# Reviewing a minibinder against a DUF2442 domain-containing protein

The binder covers a mixed surface on a DUF2442 domain-containing protein from Verrucomicrobiota. Strands bearing acidic side chains and a tyrosine form one part of it. The rest consists of loops and helical segments that present a glutamate, a few small residues, and a run of histidines ending in another tyrosine.

Target sequence: MQTPPIVTEVVVNEELLGFHLEDGRFISVPIAFYPTLALATPEQRKRFEISGSSVYWPELDADIGVEGLLAGAREHHHYARKAVERAVRLGRLPETALEKAGGSPLRTA

Starting binder sequence: MLEELRRELRLILFKLEMREIFRYYVKKLKKYGKNMSSEEYKKLLKLFERDLRRAVNRISQFGMTDEDIEAMEKVEERFREEFLKEIERYENQ

Modelled complex:
């Protein structure tokens, strides 16, 4: 009854994240609402899995749903920073990504 | 006030979701656990941990405080510990 619509296609680029929905709508938000995606490479953004009304990026450990986009939700800084730190440790993002995500490397030499 | 009620409802739904995830993986362990290799147990644990992290990540997007995140992560840790106990039961026969 009140389940969010199913995602049929994802559009993701340097400027926006958008979902095509099974009911024919397209909804989008600025990519900056999700720093984890905004700071990722184009290739990393394309590696996602659609699961009903949500989309998961396994490499980035980001999970974004239709309900969130409709509500104008934004990624919590705690998770944006955590995901960026992991990606940097794995060599998938440059260390400068930590500065952009607000995770100041106060102890970095 | 309406925002606080929404936040409280989401925290309740979060705990329910965590229990549903736990039940789902315990059912898998019940069904297949006697025949699983050590590598298969490790993969199952990783999938469980991933699903827990995803649930916390999703709800964090809806006005959660840092204290809420810490509390949810503690719940996540407790479910992980409980699932490790379940795996150990099957690994030890």
């Amino acid at each position: 009854m009140q389940t969010p619509p199913i995602v049929t296609e994802v559009v993701v680029n340097e400027e926006l994240l958008g979902f095509h929905l099974e009911d024919g709508r397209f909804i989008s938000v600025p990519i900056a609402f999700y720093p984890t995606l905004a700071l990722a490479t184009p290739e990393q953004r394309k590696r996602f899995e659609i699961s009903g009304s949500s989309v998961y990026w396994p490499e980035l450990d980001a999970d974004i749903g239709v309900e969130g986009l409709l509500a104008g939700a934004r990624e919590h800084h705690h998770y944006a920073r955590k995901a960026v730190e992991r990606a940097v440790r794995l060599g998938r993002l440059p260390e400068t990504a930590l500065e952009k995500a607000g995770g100041s490397p106060l102890r970095t030499a | 006030m309406l925002e606080e009620l929404r936040r409280e409802l989401r925290l309740i739904l979060f705990k329910l979701e965590m229990r549903e995830i736990f039940r789902y993986y315990v059912k898998k362990l019940k069904k297949y656990g006697k025949n699983m290799s050590s590598e298969e147990y490790k993969k199952l644990l990783k999938l469980f941990e991933r699903d827990l992290r995803r649930a916390v990540n999703r709800i964090s997007q809806f006005g959660m405080t840092d204290e809420d995140i810490e509390a949810m992560e503690k719940v996540e840790e407790r479910f992980r510990e409980e699932f490790l106990k379940e795996i150990e039961r099957y690994e030890n026969q």

The binder is a helical design of 93 residues. Its second helix runs past target Y56, D61, D63 and Y79, its first helix reaches target E67, and its third lies against target H76, H77 and H78.

Each edit's effect is inferred by modelling, so structures and outcomes alike are computed, not measured. Every trial is built on and compared with the reference, meaning the best design so far, which is initially the starting binder.

## Trial 1: R50E

R50E is predicted to be very harmful. Binder R50, on helix 2, rests against target Y56. Glutamate keeps that contact and adds a hydrogen bond to the tyrosine, but the binder shifts and its S60 leaves target Y79. A negative charge may be poorly suited to a site near target E49 and D61. The edit is dropped.

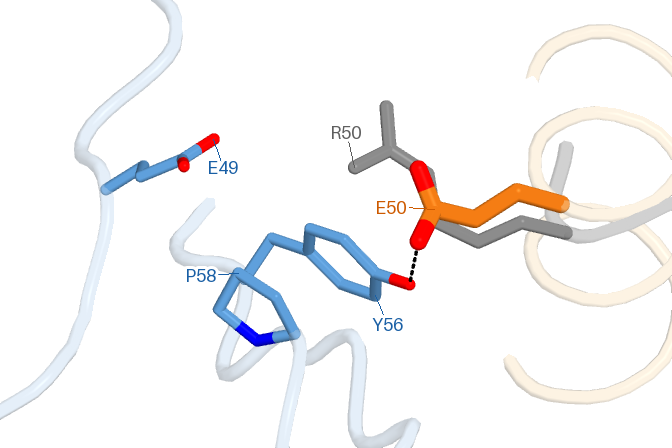
R50E beside target E49, Y56 and P58, with the old side chain in gray, the new one in orange and target residues in blue. Dashes in these pictures mark polar contacts in a single prediction; only those that persist from model to model count as bonds in the text.

## Trial 2: R54Y + V56A

Together, R54Y + V56A are expected to hurt badly. On helix 2, binder R54 lies against target Y56 and D63 and forms a salt bridge with the aspartate. Tyrosine extends the packing to target D61 and A62 but cannot pair charges, and binder R50 loses target Y56. Binder position 56 only grazes target Y79 as either valine or alanine. The lost salt bridge is the likelier cause, though the edits are not separated here. Neither is kept.

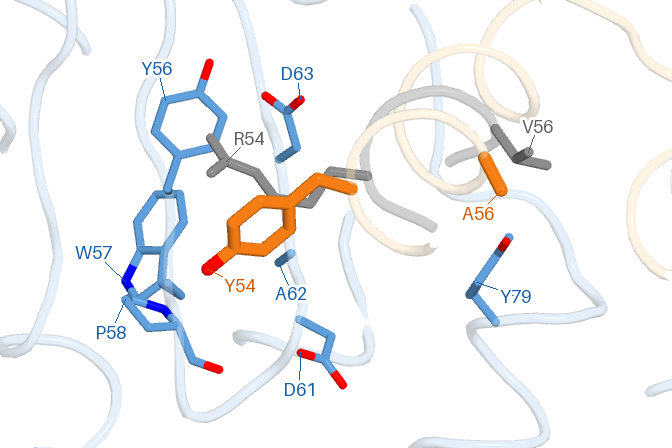
R54Y + V56A among target Y56, D61, A62, D63 and Y79.

## Trial 3: Q61L + E73G

Q61L + E73G is predicted to destabilize the complex severely. In the reference, binder Q61 on helix 2 hydrogen-bonds to the backbone of target D63, and binder E73 on helix 3 to target H78. Neither replacement has a side chain that can make such a bond. The variant cannot be placed reliably on the target, either edit could be responsible, and both are discarded.

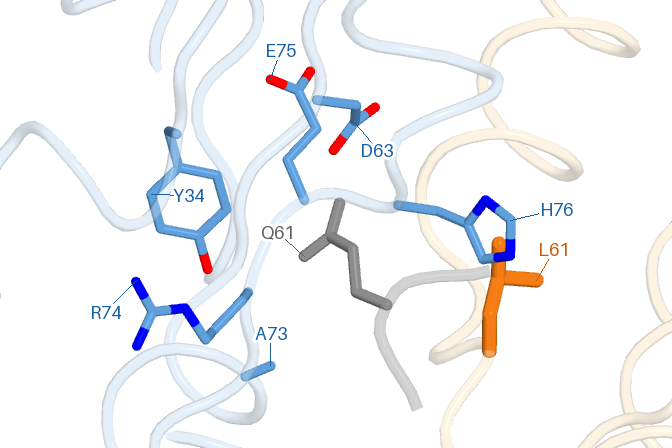
Q61L overlaid on the reference pose, near target Y34, D63, E75 and H76.

## Trial 4: R54N + R58Q

With R54N + R58Q, the design is predicted to bind far more weakly. Both helix 2 arginines normally press against target D63 and form salt bridges with it. The shorter, neutral amides remove that charge pairing, which plausibly explains the result, although their own contacts are too uncertain to describe. The reference stands.

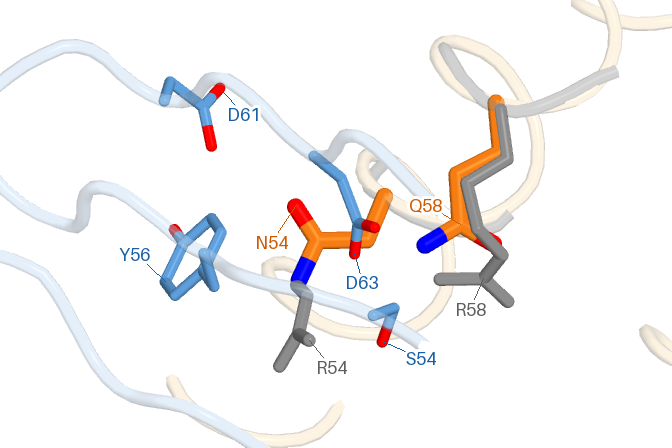
R54N + R58Q overlaid on the reference pose, with target S54, Y56, D61 and D63.

## Trial 5: R54K + Q61I

The pair R54K + Q61I is expected to do substantial harm. Lysine retains the charge of binder R54 but lacks the flat guanidinium group that may suit target Y56 and D63. Isoleucine cannot reproduce the hydrogen bond from binder Q61 to the target D63 backbone. No dependable arrangement emerges to show which loss matters more, and neither edit goes forward.

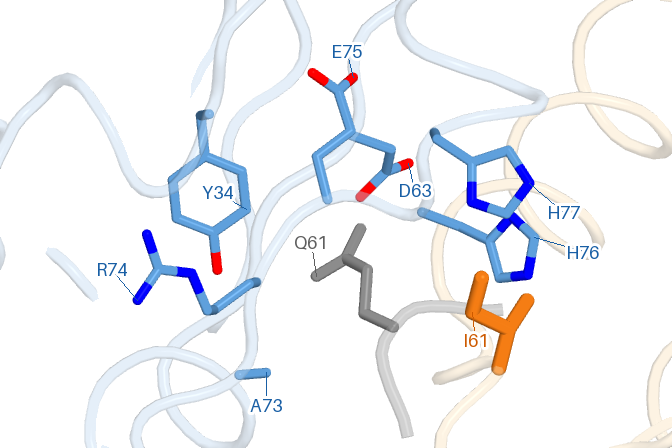
Q61I superimposed on the reference pose, near target Y34, D63 and A73 through H77.

## Trial 6: R50Y + M64T

R50Y + M64T is predicted to be strongly destabilizing. Binder R50 contacts target Y56, while binder M64, in the loop after helix 2, hydrogen-bonds through its backbone to target H76. Threonine could keep a backbone bond in principle, but its branching might reshape the loop, and tyrosine removes a positive charge near the acidic strands. The variant's placement is uncertain, so both ideas remain conjecture. The edits are set aside.

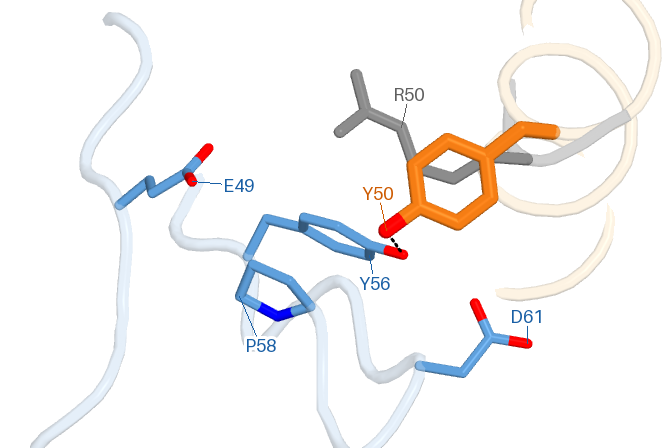
R50Y with target E49, Y56, P58 and D61.

## Trial 7: E73N

E73N on its own is expected to hurt greatly. Binder E73 reaches from helix 3 to hydrogen-bond with target H78. Asparagine is still polar, but it is shorter and uncharged, and the variant has no well-defined position on the target. This suggests that the site needs glutamate's reach, its charge or both. The reference keeps E73.

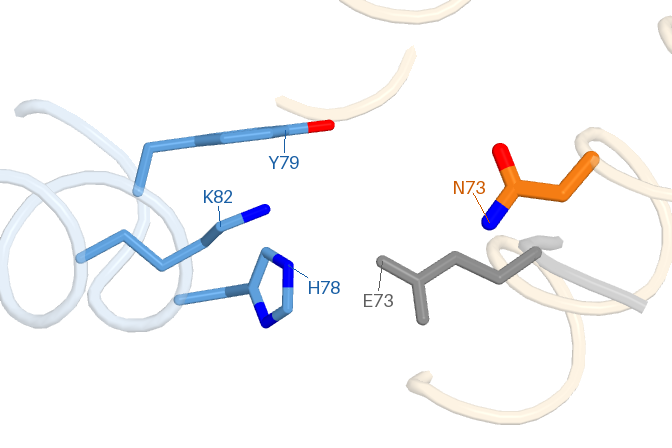
E73N near target H78, Y79 and K82.

## Trial 8: R54V + I69T

Much weaker binding is predicted for R54V + I69T. Valine cannot replace the salt bridge from binder R54 to target D63 and has less reach toward target Y56. On helix 3, threonine offers less nonpolar surface where binder I69 meets target H76 and H78. With no reliable geometry for the variant, the cost cannot be assigned to either edit, and both are dropped.

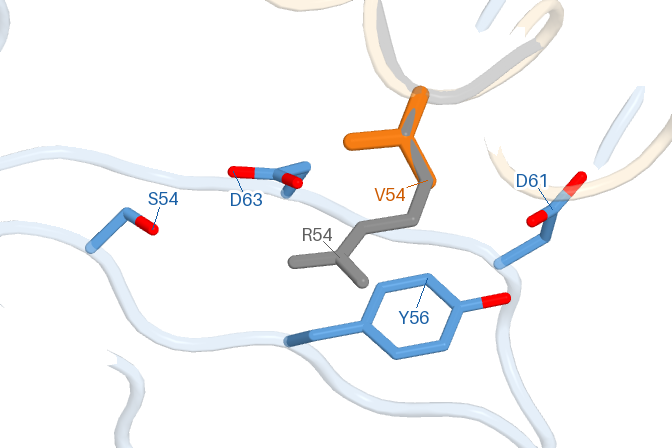
R54V overlaid on the reference pose, beside target S54, Y56, D61 and D63.

## Trial 9: R54Y

Alone, R54Y is predicted to be highly harmful. Its contacts cannot be established this time, but the result shows that the tyrosine does not need V56A to do damage. An aromatic ring apparently cannot substitute for an arginine that both covers target Y56 and pairs with target D63. The reference is unchanged.

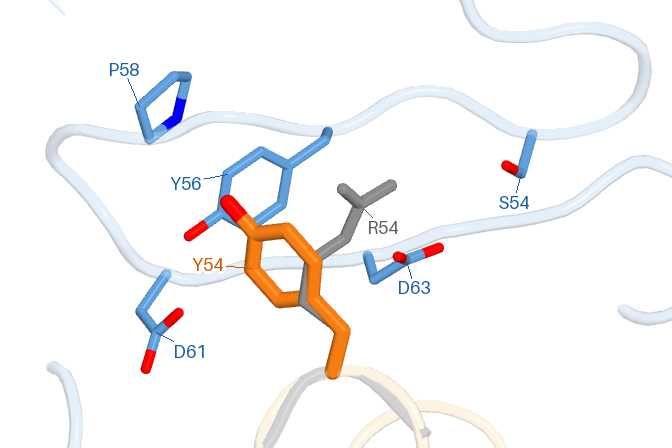
R54Y superimposed on the reference pose, with target S54, Y56, P58, D61 and D63.

## Trial 10: N57S + F62Y

N57S + F62Y is predicted to be harmless, with no clear benefit. Binder N57 on helix 2 touches target Y79. Serine keeps that contact, adds packing with target A62 and D63, and hydrogen-bonds to the backbone of target D61 and D63. In the binder's loop, F62 lies over target E67 and G68, whereas tyrosine bonds to the G68 backbone and contacts target A73.

Elsewhere, gains include a salt bridge from binder R50 to target E49, while binder R10 loses its bridge to target E67 and binder E73 its bond to target H78. The changes seem to cancel, and the reference stays.

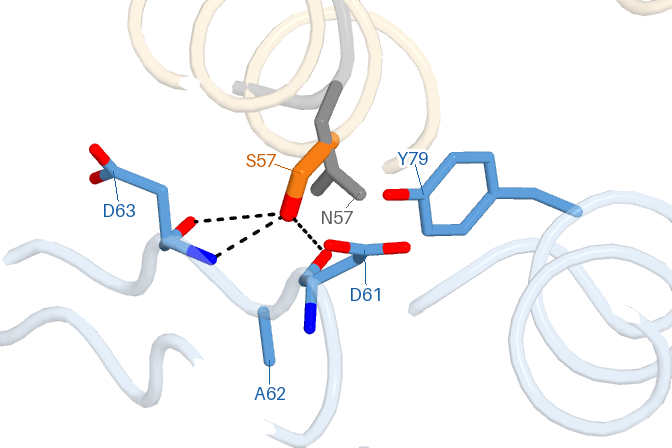
N57S beside target D61, A62, D63 and Y79.

## Trial 11: Q61V

Q61V is predicted to destabilize the complex sharply. Valine has neither the length nor the amide with which binder Q61 bonds to the target D63 backbone, and the variant's docking is unresolved. This single edit points to a need for that hydrogen bond, consistent with the paired trials that put leucine or isoleucine here. Glutamine is retained.

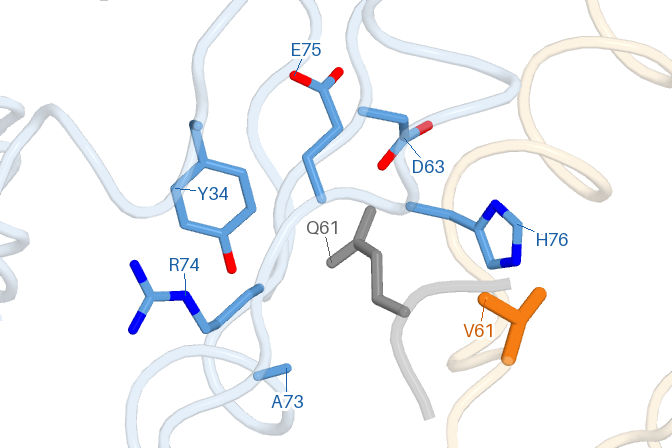
Q61V overlaid on the reference pose, near target Y34, D63 and A73 through H76.

## Trial 12: F62Y

Taken alone, F62Y is expected to hurt. The new tyrosine hydrogen-bonds to the backbone of target G68 and sits against G68 and target A73, but gives up the phenylalanine's contact with target E67. The added bond may not repay the cost of accommodating a hydroxyl there. By comparison, N57S appears to offset this penalty in trial 10. The edit is not kept.

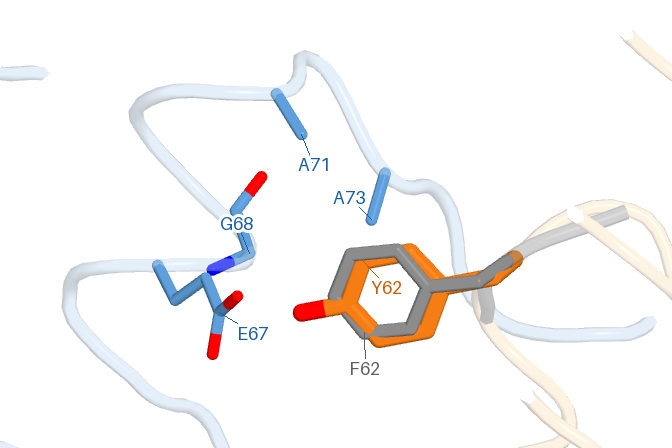
F62Y with target E67, G68, A71 and A73.

## Trial 13: L13K + N57I

With L13K + N57I, the design is predicted to bind more tightly. Where binder N57 rests on target Y79, isoleucine spans both Y79 and target D63. Binder position 13, on helix 1, has no persistent target contact before or after. Binder R50 gains a salt bridge to target E49, while binder R53 loses its bridge to target D61, binder S60 its packing with target H76, and binder E73 its bond to target H78.

Fuller packing by isoleucine is a plausible cause, though neither edit is tested alone. Both are carried into the new reference.

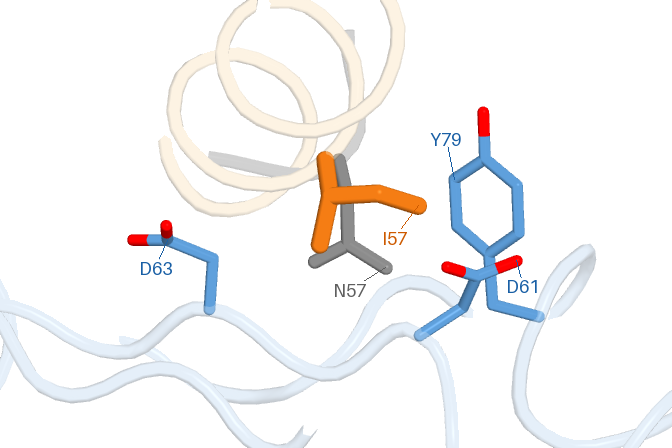
N57I beside target D61, D63 and Y79.

## Trial 14: R10Y

R10Y is predicted to stabilize the complex. On helix 1, the salt bridge from binder R10 to target E67 becomes a hydrogen bond from tyrosine, and binder K13 now forms a salt bridge with the same glutamate. Giving target E67 both a neutral donor and a charged partner may explain the gain, which could therefore depend on the earlier L13K. R10Y joins the reference.

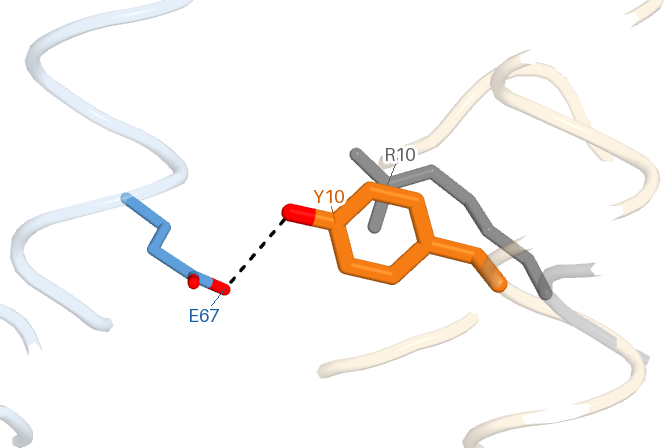
R10Y and target E67.

## Trial 15: R6Y + Q61L

R6Y + Q61L is expected to hurt severely. Binder R6 on helix 1 only brushes target A71, whereas binder Q61 bonds to the target D63 backbone. The variant yields no trustworthy arrangement. Earlier results at binder position 61 make leucine the main suspect, without clearing R6Y. Neither edit is retained.

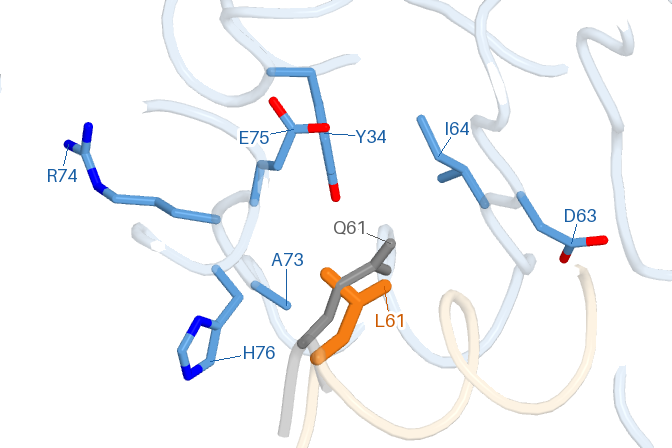
Q61L among target Y34, D63, I64 and A73 through H76.

## Trial 16: E73L

The E73L variant is predicted to bind much more weakly. In the current reference, binder E73 hydrogen-bonds to target Y79, and leucine instead leans on target K82. Binder K13 loses its salt bridge to target E67, and binder S60 parts from target Y79. New contacts, including a bridge from binder R53 to target D61, evidently do not compensate. As with E73N, a long acidic side chain seems preferable, and the reference stands.

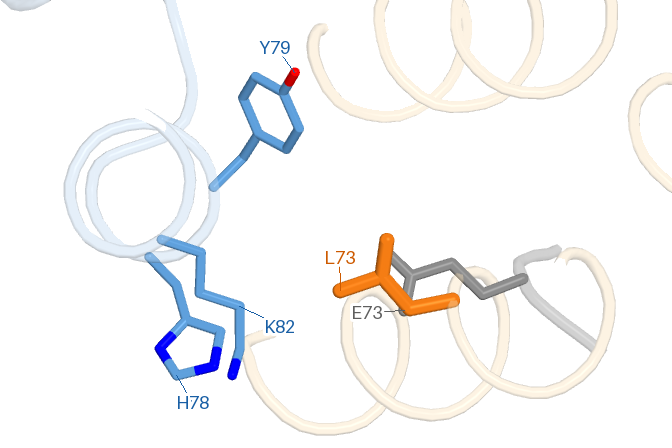
E73L near target H78, Y79 and K82.

## Trial 17: K74E

K74E is expected to make little difference. Although it neighbours the sensitive E73 on binder helix 3, position 74 makes no lasting contact with the target as lysine or glutamate. That probably explains why the charge reversal is tolerated. The edit is not carried forward.

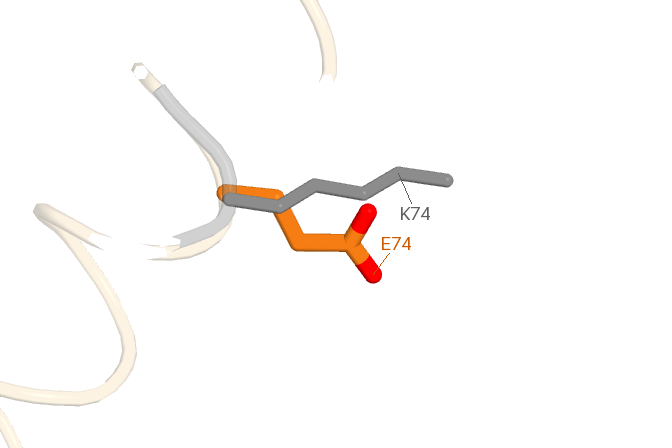
K74E on the binder, with no target residue close enough to be drawn.

## Trial 18: I57H + R58Y

I57H + R58Y is predicted to be harmful. Histidine keeps the isoleucine's packing with target D63 and Y79, adds target A62 and E75, and forms hydrogen bonds with target E75, Y79 and the D63 backbone. Tyrosine stays against target D63 and bonds to target E67, but the salt bridge from binder R58 to D63 is gone. Binder R54 also loses a hydrogen bond to target S51, while binder Q61 and E73 gain bonds to target Y34 and H78, respectively.

The lost charge pair may outweigh these added contacts, or histidine may be costly to bury. Both edits are dropped.

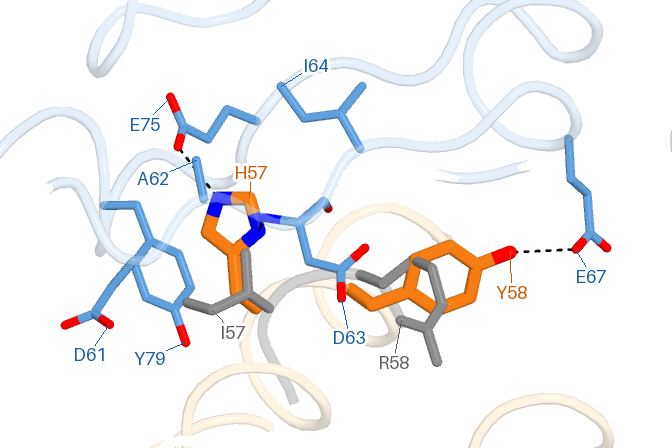
I57H + R58Y with target A62, D63, E67, E75 and Y79.

## Trial 19: M1S + R53K

M1S + R53K is predicted to leave binding about the same. The binder's first residue has no stable target contact in either form. On helix 2, binder R53 skims target D61 and Y79, whereas lysine settles against D61 in a salt bridge. Binder I57 also gains target D61, but binder I69 loses target H78 and Y79, and binder S60 exchanges target Y79 for H76. The gains and losses may balance, and the reference stays.

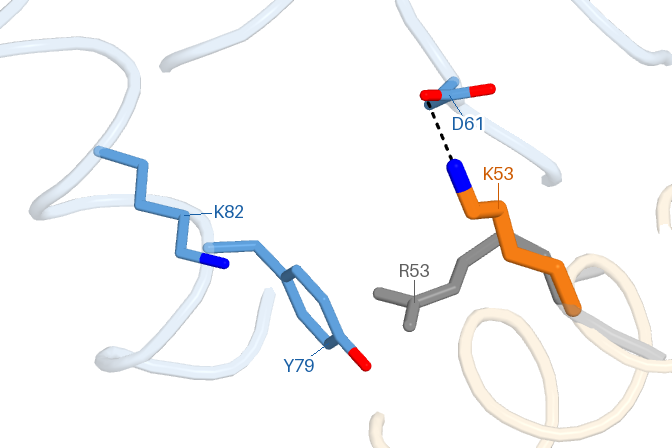
R53K beside target D61, Y79 and K82.

## The resulting design: R10Y + L13K + N57I

The best design overall is the reference established in trial 14. It is predicted to bind more tightly than the starting binder, and its interface is modelled with confidence.

Final binder sequence: MLEELRRELYLIKFKLEMREIFRYYVKKLKKYGKNMSSEEYKKLLKLFERDLRRAVIRISQFGMTDEDIEAMEKVEERFREEFLKEIERYENQ

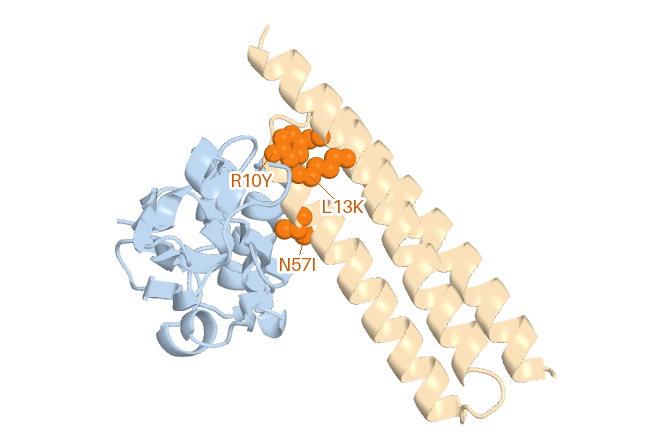
The whole final complex, with the target in pale blue, the binder in pale orange and the R10Y, L13K and N57I side chains as orange spheres.

## What this target wants from a binder

The predictions favor an interface centred on target D63. Binder R54 and R58 pair with its charge, and binder Q61 hydrogen-bonds to its backbone. Single edits support the importance of R54 and Q61, while the evidence for R58 comes only from paired edits. Nearby, arginine is favored at binder position 50, where it meets target Y56 and E49. Isoleucine at binder position 57 packs between target D63 and Y79, though its benefit is seen only alongside L13K, and serine also appears acceptable.

Around target E67, the favored combination is a hydrogen-bonding tyrosine at binder position 10, a lysine at 13 and a phenylalanine at 62. On helix 3, the predictions prefer glutamate at binder position 73, near target H78 and Y79. Binder I69 provides nonpolar packing against the same stretch, although it is never edited alone.

The changes to avoid are removing the arginines around target D63, placing an aliphatic side chain at binder position 61, making binder position 50 acidic, neutralizing binder E73, and introducing F62Y by itself. Binder positions 1, 53 and 74 tolerate the substitutions tried. Extra contacts alone are a poor guide, since the predictions favor them only when the charge pairs and backbone hydrogen bond at target D63 remain intact, and not always then.